# Substitutions in a nanobody against small ribosomal subunit protein uS10

Target, uS10: MAGQKIRIRLKAYDHEAIDASARKIVETVTRTGARVVGPVPLPTEKNVYCVIRSPHKYKDSREHFEMRTHKRLIDILDPTPKTVDALMRIDLPASVDVNIQ

Starting nanobody, numbered sequentially along the chain: QVQLQESGGGLEQAGDSLRLSCAASGLTLSGYSMGWFRQAPGKEREFVAYIMGSSGTTYYTNSVKGRFTISRDNAKNTVYLQMNSLKPEDTAVYYCARPGSRSGYLLMSRLDYWGQGTQVTVSS

All structures and binding outcomes here were predicted, and none was tested by experiment.

## L106→G

L106→G was predicted to be strongly affinity-reducing. In the nanobody's CDR3, L106 had rested against target M88, in a helix, and I100, in a strand. The mutant could not be placed reliably on the target, probably because glycine removed the hydrophobic bridge between them.

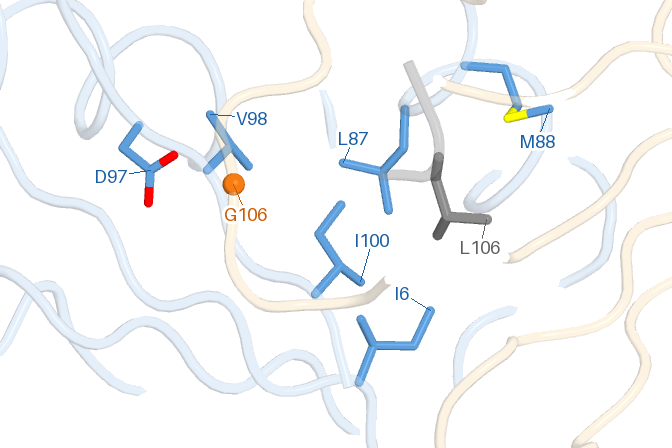
L106→G laid onto the parent's pose, with the old side chain gray, the new residue orange, and target residues including L87, M88 and I100 blue. The close-ups each come from a single predicted structure, whose polar contacts are dashed; only those that persist from model to model count as bonds in the text.

## Y105→I

The Y105→I mutant was modelled to bind about as tightly as the parent sequence and was not kept. This CDR3 tyrosine had lain against target V98, which isoleucine only grazed. Nanobody S103 gained a backbone hydrogen bond with target I100, while nanobody M108 lost its packing against target M88, so the changes may have cancelled.

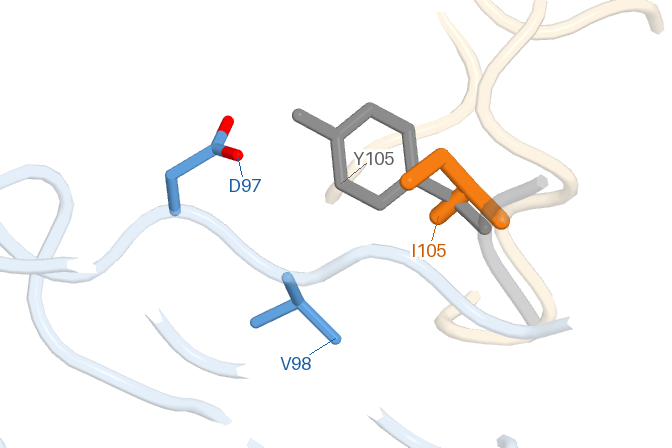
Y105→I beside target D97 and V98.

## Y105→A

Y105→A was expected to strengthen the complex, and this mutant became the parent sequence. Alanine gave up the ring's contact with target V98 and only brushed I100. The backbone bond from nanobody S103 to target I100 appeared again, this time without costing M108 its packing, which may explain the gain.

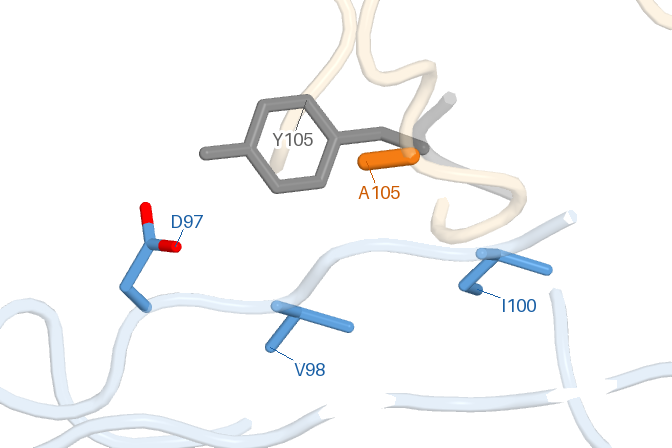
Y105→A beside target D97, V98 and I100.

## Y50→M, T58→W and Y59→F

Predicted binding after the CDR2 substitutions Y50→M, T58→W and Y59→F was weaker. M50 still met target M88, W58 remained at the fringe of target Q4, and F59 kept target I6 and V84 while adding Q4. The backbone bond between nanobody S103 and target I100 disappeared, a plausible cost that could not be assigned to any one substitution.

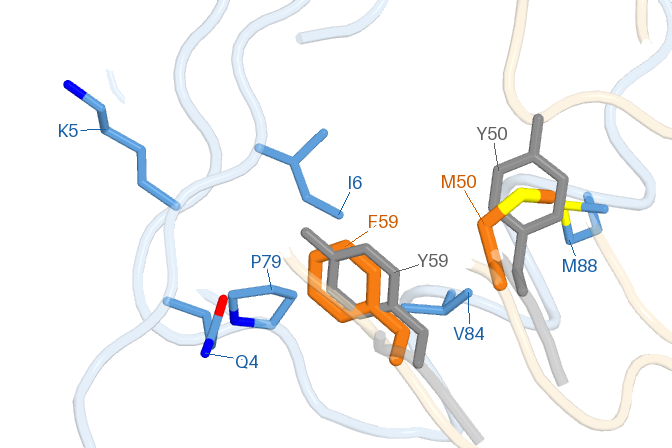
Y59→F and Y50→M with target Q4, I6, V84 and M88.

## T58→I

The nanobody carrying T58→I outperformed the parent sequence in predicted binding and replaced it. Threonine had scarcely reached target Q4, and isolatine's larger hydrophobic side chain made no lasting target contact, so the contacts did not explain the improvement.

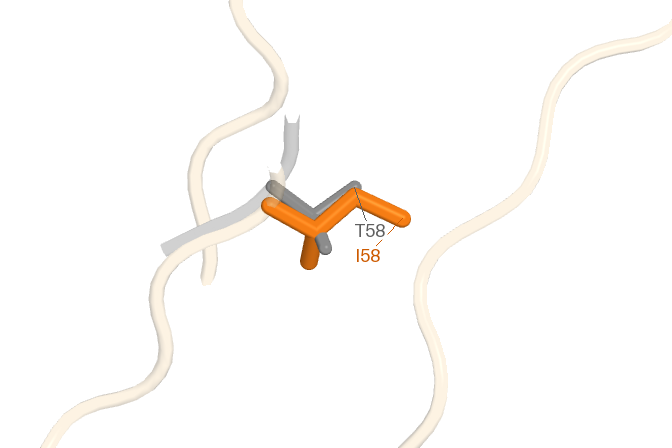
T58→I, with no target residue near enough to draw.

## S103→G

S103→G was computed to be roughly affinity-neutral and was not retained. In CDR3, serine had packed against and hydrogen-bonded to target N99. Glycine bonded to N99 through its backbone and preserved the backbone bond with target I100, suggesting that the serine side chain was dispensable along this strand.

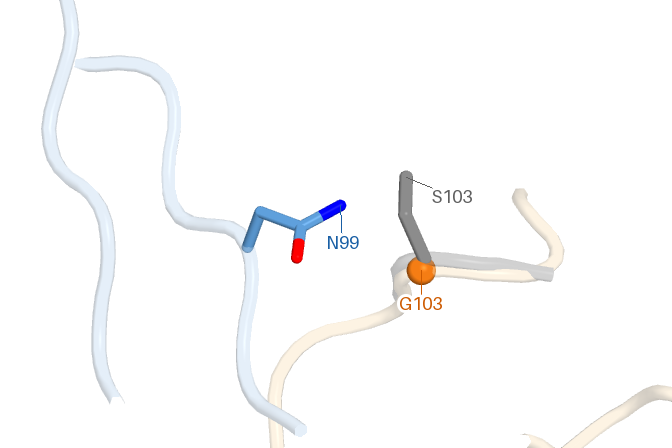
S103→G beside target N99.

## L106→Y

The L106→Y mutant was predicted to bind far less tightly than the parent sequence. Leucine had nestled among target L87, M88 and I100, and tyrosine reached all of these plus V84. The wider contact did not help, perhaps because a bulky ring with a polar hydroxyl fitted this hydrophobic patch poorly.

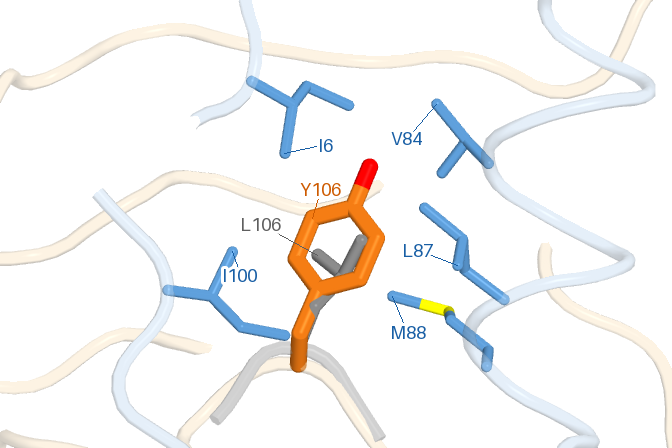
L106→Y among target V84, L87, M88 and I100.

## S54→G

S54→G was expected to leave the complex about as stable as before, and the parent sequence stayed. This CDR2 serine had only skimmed target Q101, and glycine made no persistent contact. Nanobody L106 picked up packing against target V84, without evident benefit.

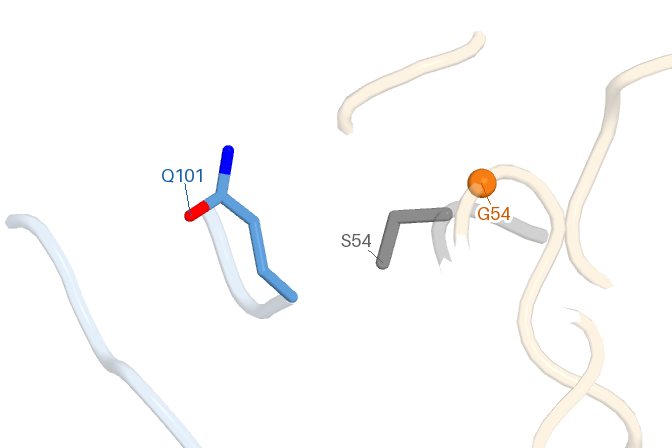
S54→G near target Q101.

## Y50→D

Modelled binding after Y50→D was far weaker. Tyrosine had pressed against target M88, whereas the aspartate mutant had no dependable bound arrangement. Aromatic rings pair well with methionine, and a short, charged side chain probably lost that packing while being costly to bury.

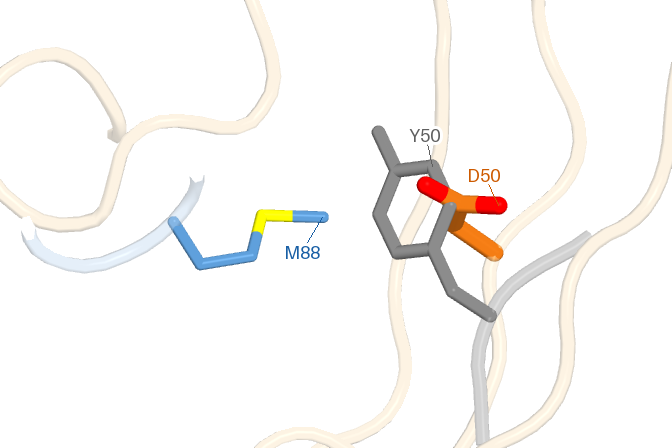
Y50→D beside target M88.

## M34→T, S103→G and A105→I

With M34→T, S103→G and A105→I together, the nanobody surpassed the parent sequence in predicted binding, and all three were carried forward. Position 34, in CDR1, had no stable target contact before or after. G103 lost serine's contacts with target N99 and I100, and I105 only brushed target V98 and N99, where alanine in this parent had packed against V98.

Nanobody S54 gained a hydrogen bond to the backbone of target I100, while nanobody M52 lost contact with target Q101. The new bond may have helped, but no single substitution could be credited, and S103→G alone had been about neutral.

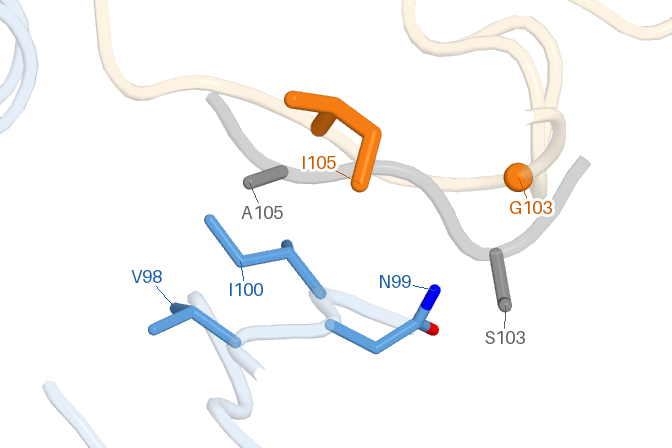
S103→G and A105→I along target V98, N99 and I100.

## G104→P

G104→P was predicted to be sharply affinity-reducing. This CDR3 glycine had shared a backbone hydrogen bond with target I100. Proline kept that bond and added packing against target N99 and I100, but nanobody S54 lost its bond to I100. Proline's rigid backbone may have strained the fit of the loops against this strand.

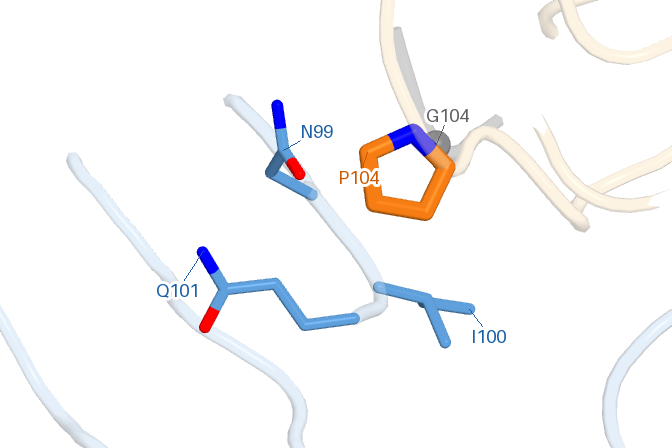
G104→P beside target N99, I100 and Q101.

## Y50→E, M52→I and R102→N

The mutant combining Y50→E, M52→I and R102→N was modelled to bind much less tightly than the parent sequence. Y50 had contacted target M88 and M52 target I100, while R102 in CDR3 had no consistent partner. No convincing complex emerged afterwards. Glutamate was a likely culprit given the aspartate result, although its effect was not isolated.

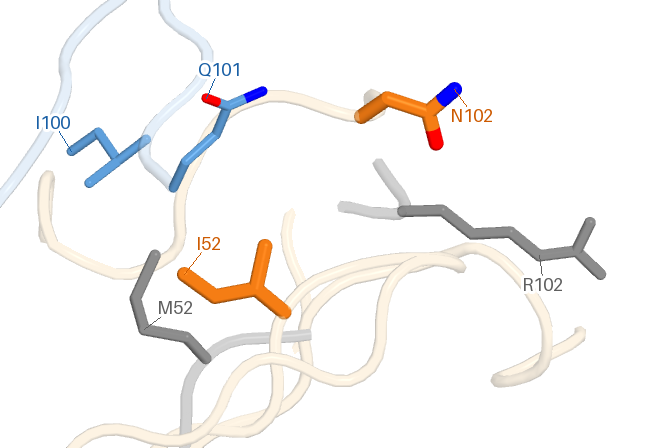
M52→I and R102→N with target I100 and Q101.

## Y50→R, Y59→F and L106→F

Together, Y50→R, Y59→F and L106→F were expected to weaken the complex greatly. The original residues had covered target I6, V84, L87, M88 and I100, and the mutant's placement was uncertain. A charge at 50 or extra bulk at 106 could have disrupted this hydrophobic packing, but the three effects were inseparable.

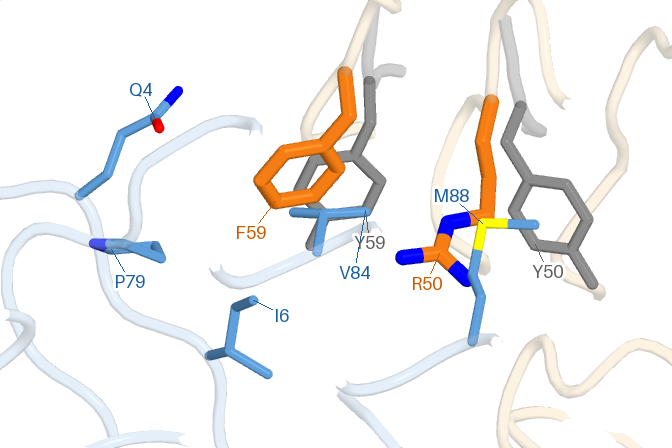
Y59→F and Y50→R with target I6, V84 and M88.

## Y50→K

Computed binding after Y50→K was far weaker. Without the tyrosine against target M88, no reliable binding mode was found. Since lysine fared as aspartate had, the site seemed to reject charge of either sign.

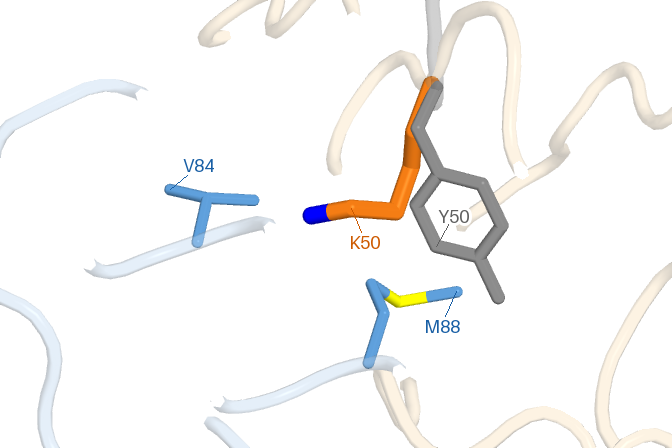
Y50→K near target V84 and M88.

## Y59→G

The nanobody carrying Y59→G fell far below the parent sequence in predicted binding. Tyrosine had spanned target I6, in a strand, and V84, in the helix. The glycine mutant could not be positioned with confidence, consistent with the loss of a broad packing surface.

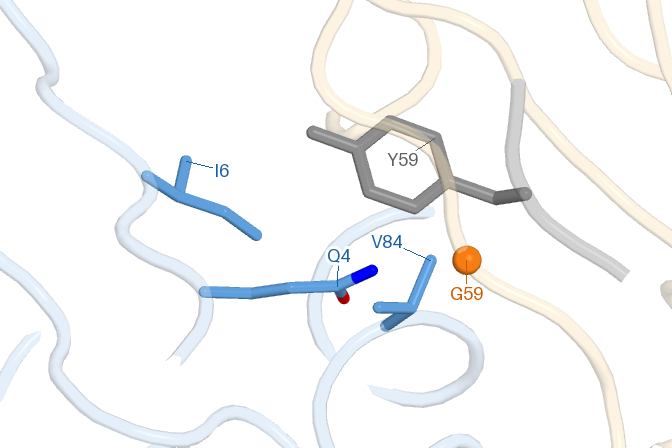
Y59→G near target Q4, I6 and V84.

## Y59→P

Y59→P was predicted to be severely affinity-reducing. Proline lost the tyrosine's packing against target I6 and V84, only grazing P79 and V84. Nanobody F47 also lost contact with target D85, and nanobody S54 its bond to target I100, suggesting a disturbance beyond the missing ring.

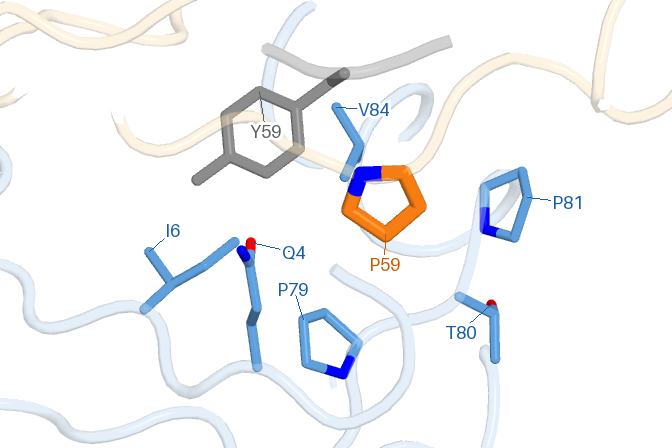
Y59→P near target I6, P79 and V84.

## The final design and what the target wants

The best design carried M34→T, T58→I, S103→G and Y105→I, the last by way of alanine. Its predicted binding was far better than the starting nanobody's, and its interface was modelled with confidence.

Final sequence: QVQLQESGGGLEQAGDSLRLSCAASGLTLSGYSTGWFRQAPGKEREFVAYIMGSSGTIYYTNSVKGRFTISRDNAKNTVYLQMNSLKPEDTAVYYCARPGSRGGILLMSRLDYWGQGTQVTVSS

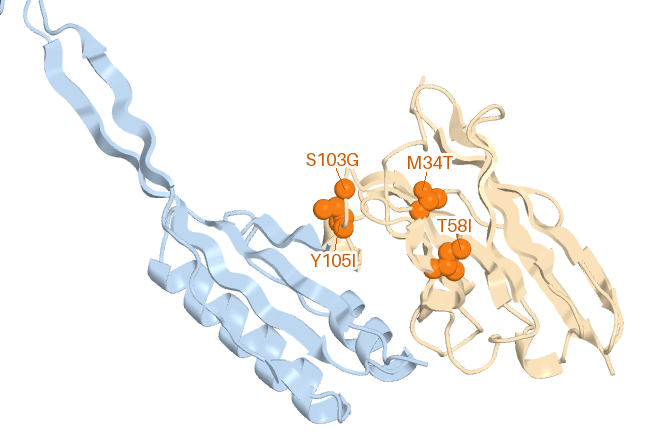
The final complex, with the target pale blue, the nanobody pale orange, and side chains that differ from the start as orange spheres.

The predictions favored a close hydrophobic fit around target M88 and nearby I6, V84, L87 and I100. Tyrosines at nanobody positions 50 and 59 and leucine at 106 served best among the residues tried. Nanobody F37, F47 and M108 also surrounded M88, though they were never varied.

Polar contacts bordered this patch. Nanobody S54 and G104 hydrogen-bonded to the backbone of target I100. Among the untested positions, framework E44 formed a salt bridge with target R89, and CDR3 R110 bonded to the loop backbone at target L92, P93 and V96.

The models left room for change at nanobody positions 54, 58, 103 and 105. They disfavored charge at 50, glycine or proline at 59, proline at 104, and glycine or tyrosine at 106, even where the new side chain touched more of the target.